Nanobody swaps against YoeB

The target is the bacterial putative mRNA interferase YoeB: MMIETDKESEEYTFEYTKKYASDIVLHKKSGQKKLLDKIASFLEELSQHPITGTGQVEPLKGYSERNVYSRRIDKKHRLIYEVFEDKKRVALLSAYGHYDE

The starting nanobody, numbered sequentially along its chain: QVQLVESGGGSVQAGGSLRLSCAASGQLLNLGSVGWFRQAPGKEREGVAALTVINGRTYYADSVKGRFTVSLDNAKNTVYLQMNSLKPEDTALYYCAAGKSIRPYRIRPSDYDYWGQGTQVTVSA

Here is the predicted structure of the unmutated complex.
């Protein structure tokens, strides 16, 4: 079977950028437990299907050939990430603020 | 590049307690999960306990639930395993591990990228 791919194990791995990590620190220091749980649920979805799911997934323009997306955490905050399909990898770019800041 | 160093292993009588520590050289906040594995002679390495870094959610193998507690101290960048009500079958080399995956509920070695050298726990009857 040449294309007997099996769909049960196409998990994406994460790259945790310094910006993303510092954003998580800010949320932890402000006691944002529900927000952290929301981000955790997004990451579980990203590990399996990075461009579909909850949080109003939107591709971001202005990143040229890069596959960068956002998911809405709440009114103020977005999760911004980049998908590398060839490597089955998702880079977590930021988790604090949105477009304008 | 994360280096993990375990400590706190030793010998104890059944029913006793031990606390394992795992100091990390790199920031664990830059990872998805941390956990503990163990390997008895002649057996495969098995998952014991794990924790999702972002929200602190914990997961345990059925054989240790209610007896072991995994925790993370972000300020000290250290993972702990509190082991209570120890049994002879808990005797093993215990490894600290950390990984980029956030799916620690399976507690599988393939989901972990960084490993310590291990610390021996021996529980006598």

All structures and binding effects here come from computation, and none has been measured.

Mutant 1. The swaps are L31Q in CDR1 and R106N in CDR3. Binder L31 grazes target Y16, and R106 grazes target E11. The pair is likely a wash, so the starting design stays. Q31 keeps the faint contact, N106 has no lasting partner, and binder I54 picks up target L36. Both swapped positions probably contribute little.

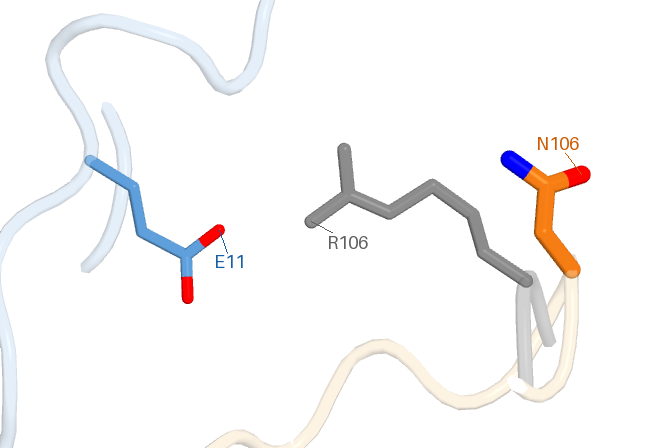
R106N near target E11, with the old side chain gray, the new one orange and target residues blue. Throughout, dashed lines are the polar contacts of just the one model drawn; the text follows the consensus of the predictions, so the two can differ.

Mutant 2. L31F and R106Y put aromatic rings at the same positions, beside target Y16 and E11. This mutant is predicted to roughly match the starting design in binding and is not kept. F31 still only brushes target Y16, and Y106 makes no stable contact. Binder G32 gains a backbone hydrogen bond to target Y16, but neither ring seems to find a surface to cover.

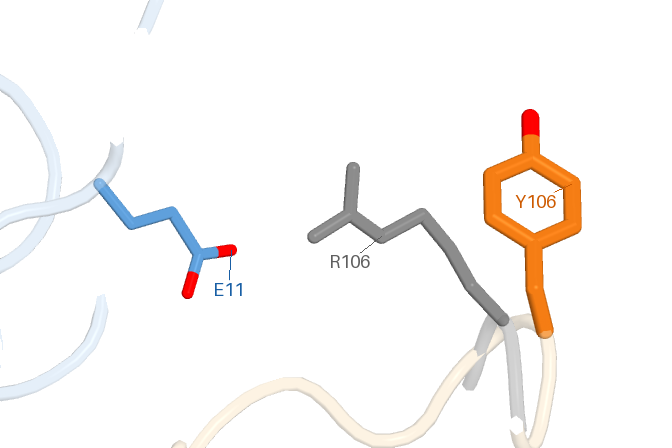
R106Y beside target E11.

Mutant 3. L28T and L29F both fall in CDR1. Binder L28 has no persistent contact, while L29 skims target A21, V25 and K28. The variant should bind more tightly than the starting design, and it becomes the best design so far. F29 rests against target Y16, T17, K18 and A21, where a strand leads into a helix, and binder N30 gains a hydrogen bond to the backbone of target Y16. T28 stays unengaged. The broader ring plausibly explains the gain, though the swaps are not tested separately.

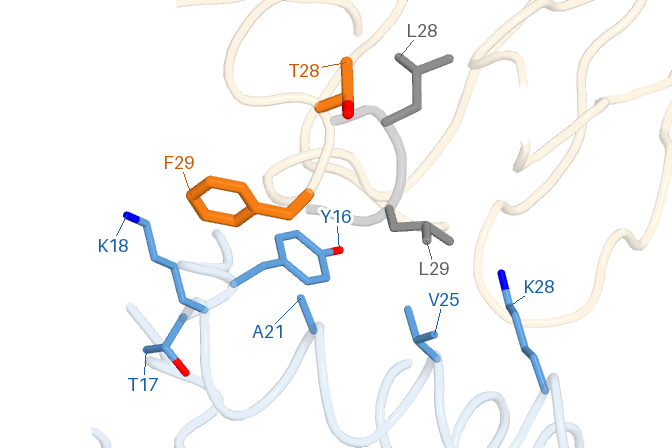
L29F and L28T with target Y16, T17, K18, A21, V25 and K28.

Mutant 4. F29N replaces the ring lying on target Y16, T17, K18 and A21, and R103E replaces a CDR3 arginine in loose contact with target E11, E44, S47 and Q48. Against the best design so far, the pair is predicted to make a far poorer binder, and it is dropped. The pose shifts, and N29 only grazes the ring's former patch. E103 hydrogen-bonds to target S47 but brings a negative charge near target E11. Lost packing and repulsion may both contribute.

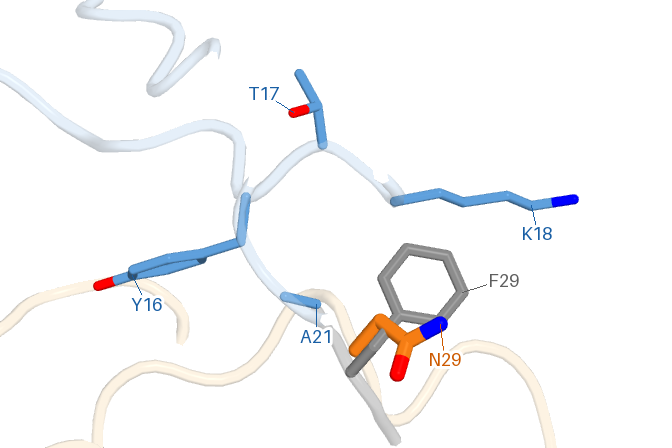
F29N with target Y16, T17, K18 and A21.

Mutant 5. V53W and I54E alter CDR2. The backbone of binder V53 hydrogen-bonds to target K28, and I54 nestles against the target's helical residues I24, I39 and A40. The pair appears severely detrimental to predicted binding and is discarded. No reliable pose emerges, so new contacts cannot be assigned. A carboxylate would be costly to bury on that nonpolar patch, and the tryptophan may also be too bulky.

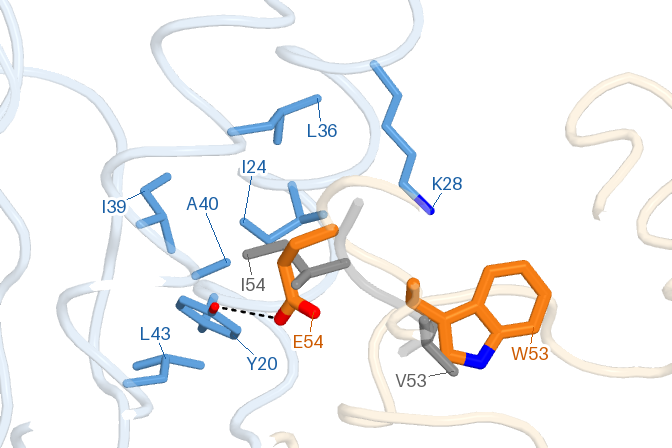
I54E and V53W among target residues including I24, K28, I39 and A40.

Mutant 6. L31K and G32S change neighboring CDR1 residues that each lightly touch target Y16. It would seem that they leave predicted affinity much lower, and neither is kept. K31 remains marginal, S32 hydrogen-bonds to target Y16, and binder N55 reaches target L36. However, binder F29 loses its packing against target T17, K18 and A21. Replacing the flexible glycine may reshape the loop, although the lysine could share responsibility.

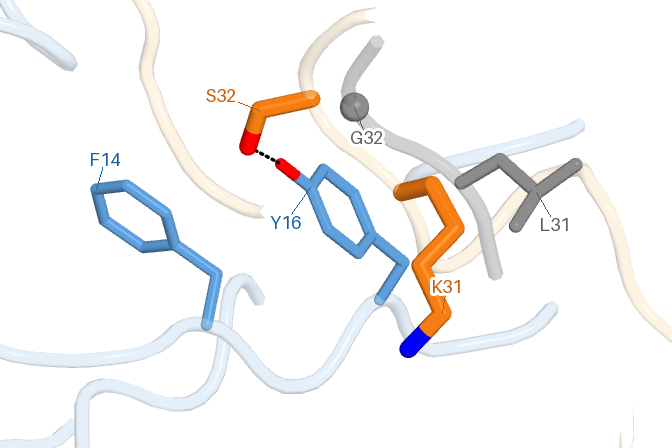
G32S and L31K with target F14 and Y16.

Mutant 7. S101V and R103Y are in CDR3, where S101 brushes target E11 and R103 loosely meets target E11, E44, S47 and Q48. The pair is likely a setback and is left behind. V101 leans on target T13, Y103 packs and hydrogen-bonds with target E11, and binder R106 forms a salt bridge to that glutamate. Meanwhile, binder F29, N30 and I102 lose contacts with target T17, Y16 and E44, respectively. The new interactions seem to come at the expense of more useful ones.

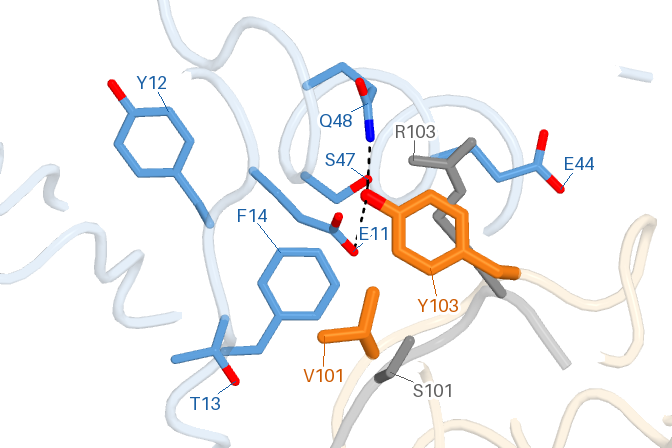
R103Y and S101V with target residues including E11, T13, E44, S47 and Q48.

Mutant 8. I102V and R103S shorten adjacent CDR3 side chains. Binder I102 sits against target F14, L43 and E44, while R103 has only its loose polar contacts. The mutant is predicted to bind about as well as the best design so far, which stays. V102 retains target F14 and L43, and S103 just reaches target E44. This suggests that the nonpolar contact is what counts at 102 and that the arginine is dispensable here.

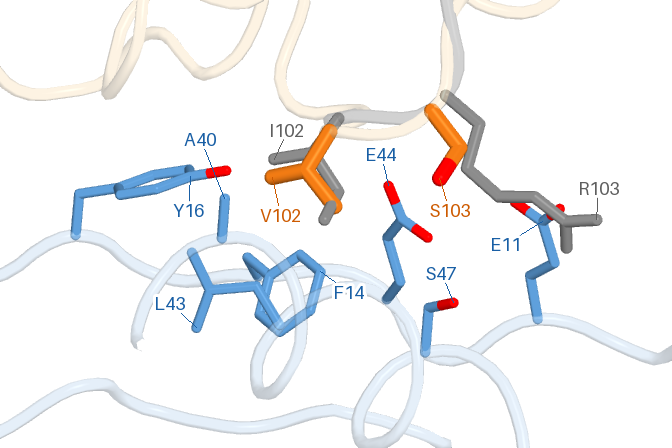
I102V and R103S with target residues including E11, F14, L43 and E44.

Mutant 9. F29L and N30F move the CDR1 phenylalanine along by one position. Beforehand, F29 covers target Y16, T17, K18 and A21, and N30 hydrogen-bonds to the backbone of target Y16. The variant should bind about as tightly as the best design so far and is not adopted. F30 takes over the same patch, L29 makes only glancing contacts, and binder N55 gains target L36. The patch apparently accepts a ring from either position.

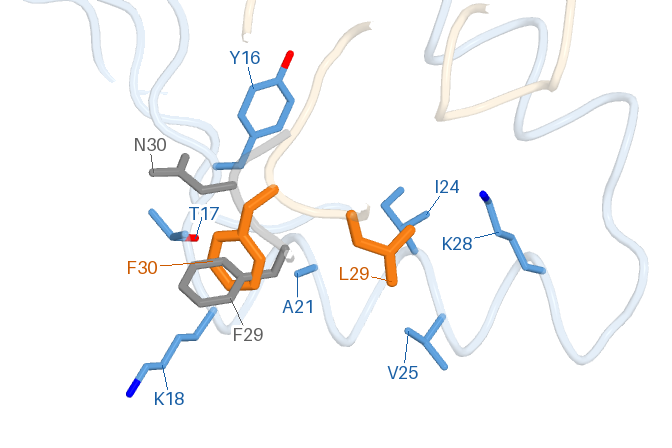
F29L and N30F with target residues including Y16, T17, K18 and A21.

Mutant 10. S101Y and R103F make CDR3 more aromatic. Both old residues graze target E11, and R103 also skims target E44, S47 and Q48. Against the best design so far, the swaps are predicted to give a much poorer binder and are dropped. Y101 lies against target T13 and F14, but F103 finds no regular partner. The pose shifts, and binder F29, N30 and I102 lose the same contacts as in mutant 7. Extra bulk at 101, a ring at 103, or both may unseat the loops.

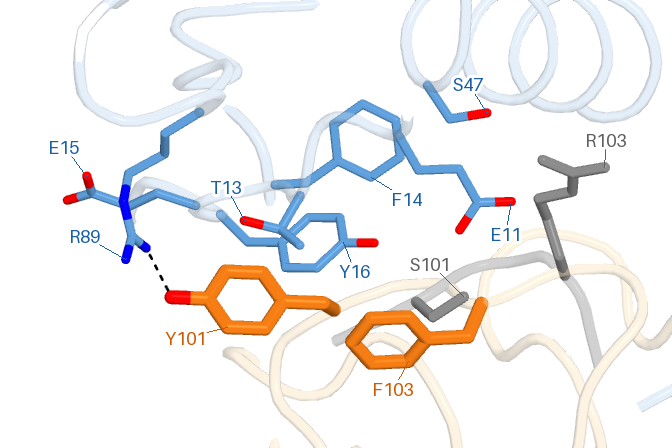
R103F and S101Y with target residues including E11, T13, F14 and S47.

Mutant 11. N55D changes a CDR2 residue that hydrogen-bonds to target D37, and I102P changes the CDR3 residue resting on target F14, L43 and E44. The pair appears highly detrimental to computed binding and is not kept. D55 puts one carboxylate beside another at target D37. P102 still meets target F14 and L43, and binder R103 gains a hydrogen bond to target S47. Trading a hydrogen bond for repulsion is the likelier cause, though this mutant alone cannot clear the proline.

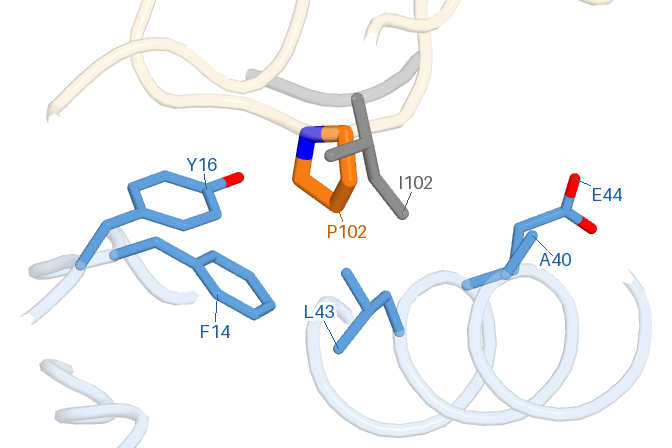
I102P with target F14, Y16, A40, L43 and E44.

Mutant 12. G32M and S101Y enlarge small binder residues that lightly touch target Y16 and E11, respectively. It would seem that they leave predicted affinity far lower, so both are discarded. The binder cannot be placed with confidence, leaving no contacts to explain the result. Crowding is plausible, since mutants 6, 7 and 10 also enlarge one of these positions and lose ground.

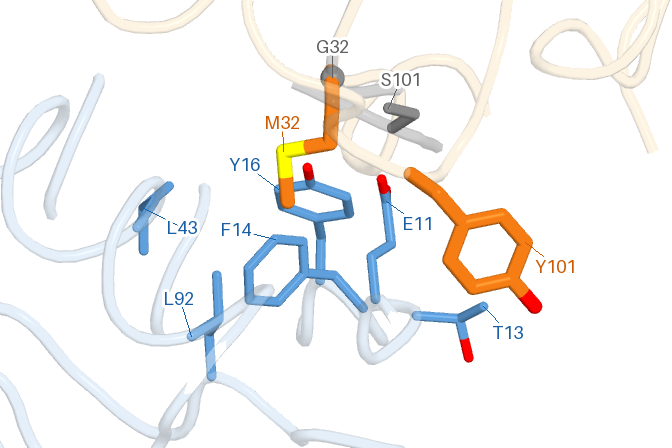
S101Y and G32M laid onto the earlier design's pose, with target residues including E11, T13, F14 and Y16.

Mutant 13. N55H is paired with S101Y. Binder N55 hydrogen-bonds to target D37, and S101 brushes target E11. The combination is likely a major setback and is set aside. The binder adopts a different pose, with H55 against target Y16, Y20, I24 and L43 and hydrogen-bonded to Y20. Y101 meets target F14, E15 and R89. These new contacts belong to a less favorable arrangement, perhaps because one or both rings fit the earlier pose poorly.

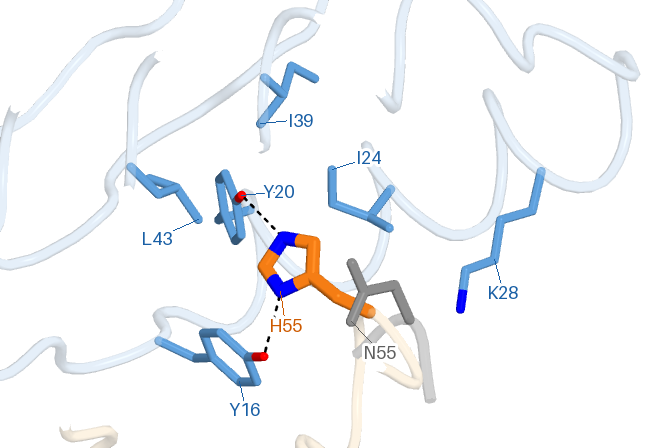
N55H with the old binder laid onto the new pose, showing target Y16, Y20, I24, K28, I39 and L43.

Mutant 14. N30D and I54K introduce charges into CDR1 and CDR2. Binder N30 hydrogen-bonds to the backbone of target Y16, and I54 contacts target I24, I39 and A40. This mutant is predicted to fall far short of the best design so far in binding and is dropped. It yields no trustworthy pose. Together with mutant 5, it suggests that the nonpolar patch facing binder position 54 rejects either charge, although each mutant carries another swap.

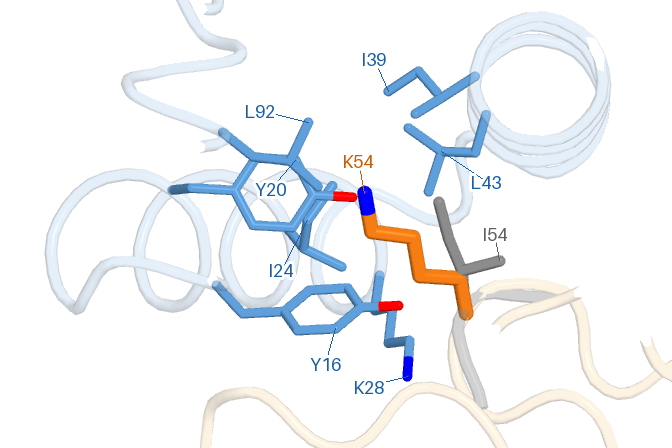
I54K laid onto the earlier design's pose, with target residues including Y20, I24, I39 and L43.

Mutant 15. L31I accompanies I102P. Binder L31 grazes target Y16, and I102 lies against target F14, L43 and E44. The variant should bind more tightly than the best design so far, and both swaps are carried forward. I31 remains peripheral, and P102 keeps target F14 and L43. Binder R103 gains a hydrogen bond to target S47 and packing against Q48, binder N55 gains target L36, and binder F29 loses target A21. Proline may stiffen CDR3 in a useful shape, but its effect is not separated from that of L31I. Its presence here points to N55D as the problem in mutant 11.

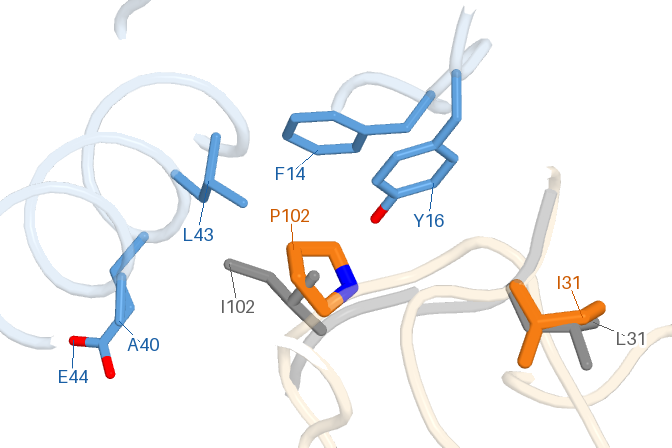
I102P and L31I with target F14, Y16, A40, L43 and E44.

Mutant 16. I54V alone trims the CDR2 side chain that sits on target I24, I39 and A40. Against the best design so far, it is predicted to make a better binder, and it is kept. V54 holds the same partners, while binder N55 adds packing against target A40 and binder N30 adds a hydrogen bond to target E15. The smaller, still nonpolar side chain may let the binder settle more snugly against the helices.

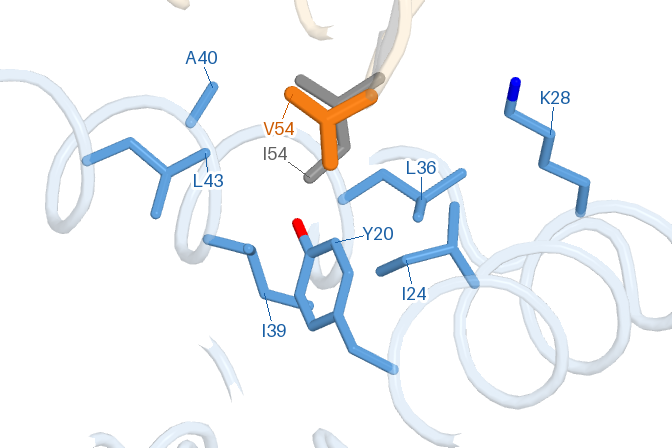
I54V among target residues including I24, L36, I39 and A40.

Mutant 17. R106Y is tried by itself, at a CDR3 position that now has no lasting target contact. The swap appears inconsequential for predicted binding and is not adopted. Y106 is equally unengaged, and binder R103 loses a salt bridge to target E44 at no evident cost. As in mutants 1 and 2, position 106 seems to lie outside the working interface.

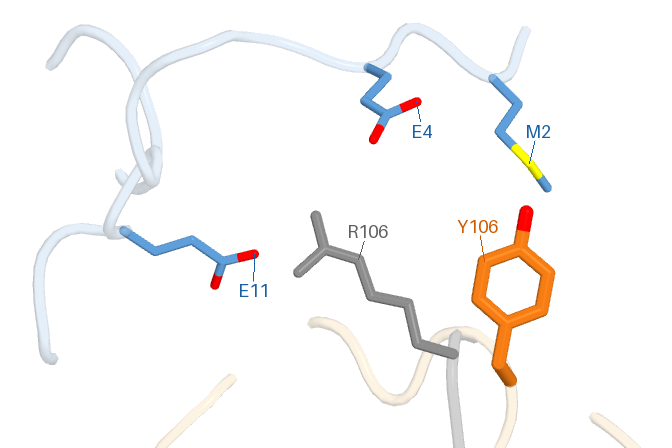
R106Y with target M2, E4 and E11.

Mutant 18. N30G and N55H replace asparagines in CDR1 and CDR2. Binder N30 hydrogen-bonds to target E15 and the Y16 backbone, while N55 rests on target L36 and A40 and hydrogen-bonds to D37. It would seem that the pair leaves predicted affinity much lower, and it is discarded. No dependable pose is found. Glycine removes a bonding side chain and may loosen CDR1, while histidine may fit poorly at 55, as mutant 13 also suggests.

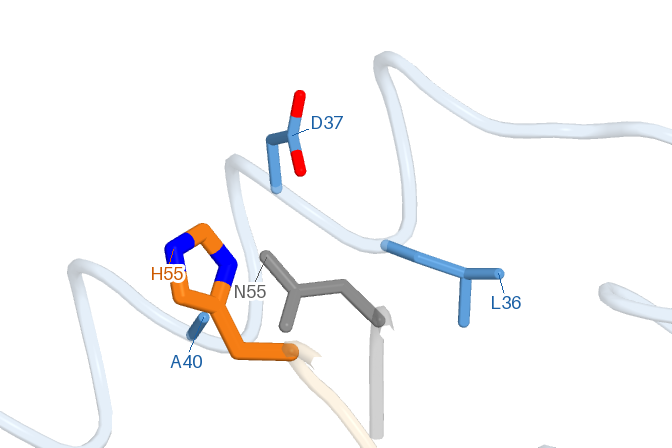
N55H with target L36, D37 and A40.

The overall best is mutant 16, which carries L28T, L29F, L31I, I54V and I102P. Its interface is modelled with confidence, and it is predicted to bind far better than the starting design.

Its sequence is: QVQLVESGGGSVQAGGSLRLSCAASGQTFNIGSVGWFRQAPGKEREGVAALTVVNGRTYYADSVKGRFTVSLDNAKNTVYLQMNSLKPEDTALYYCAAGKSPRPYRIRPSDYDYWGQGTQVTVSA

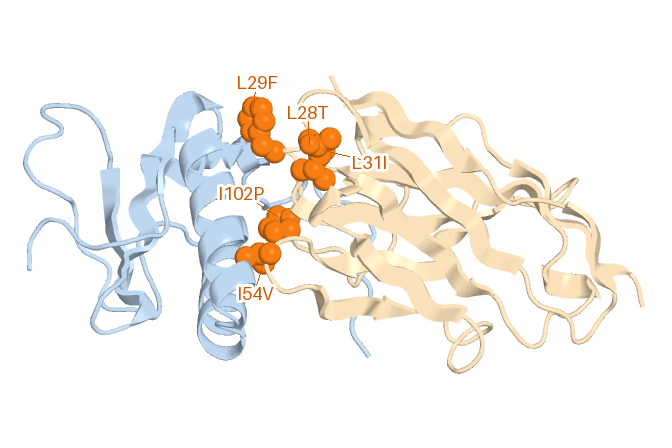
The whole final complex, with the target pale blue, the binder pale orange and side chains that differ from the start as orange spheres.

Against YoeB, the predictions favor a binder that engages through all three CDRs. In CDR1, they favor a phenylalanine over target Y16, T17 and K18, supplied from position 29 or, about equally well, from 30. With the ring at 29, binder N30 can hydrogen-bond to the target strand at E15 and Y16. In CDR2, they favor a compact nonpolar residue at 54 against target I24, I39 and A40, with valine ahead of isoleucine, and a neutral asparagine at 55 facing target D37. In CDR3, position 102 needs a modest nonpolar side chain on target F14 and L43, and proline does best in the company of L31I.

Polar contacts surround this core. The backbones of binder V53 and K100 hydrogen-bond to target K28 and Y16, respectively. K100 also forms a salt bridge with target E15, and framework N74 hydrogen-bonds to target K28, though neither binder residue is varied. Binder R103 suits the acidic target residues E11 and E44, even though an earlier mutant tolerates serine there. Position 106 matters little.

The predictions disfavor charge at binder position 54, histidine at 55, acids at 55 or 103 next to the target's own acids, aromatic rings at 103, and larger residues in place of G32 or S101. Each of these warnings is inferred from paired swaps. New contacts are a poor trade when they dislodge the CDR1 ring without replacing it or move the binder off its pose.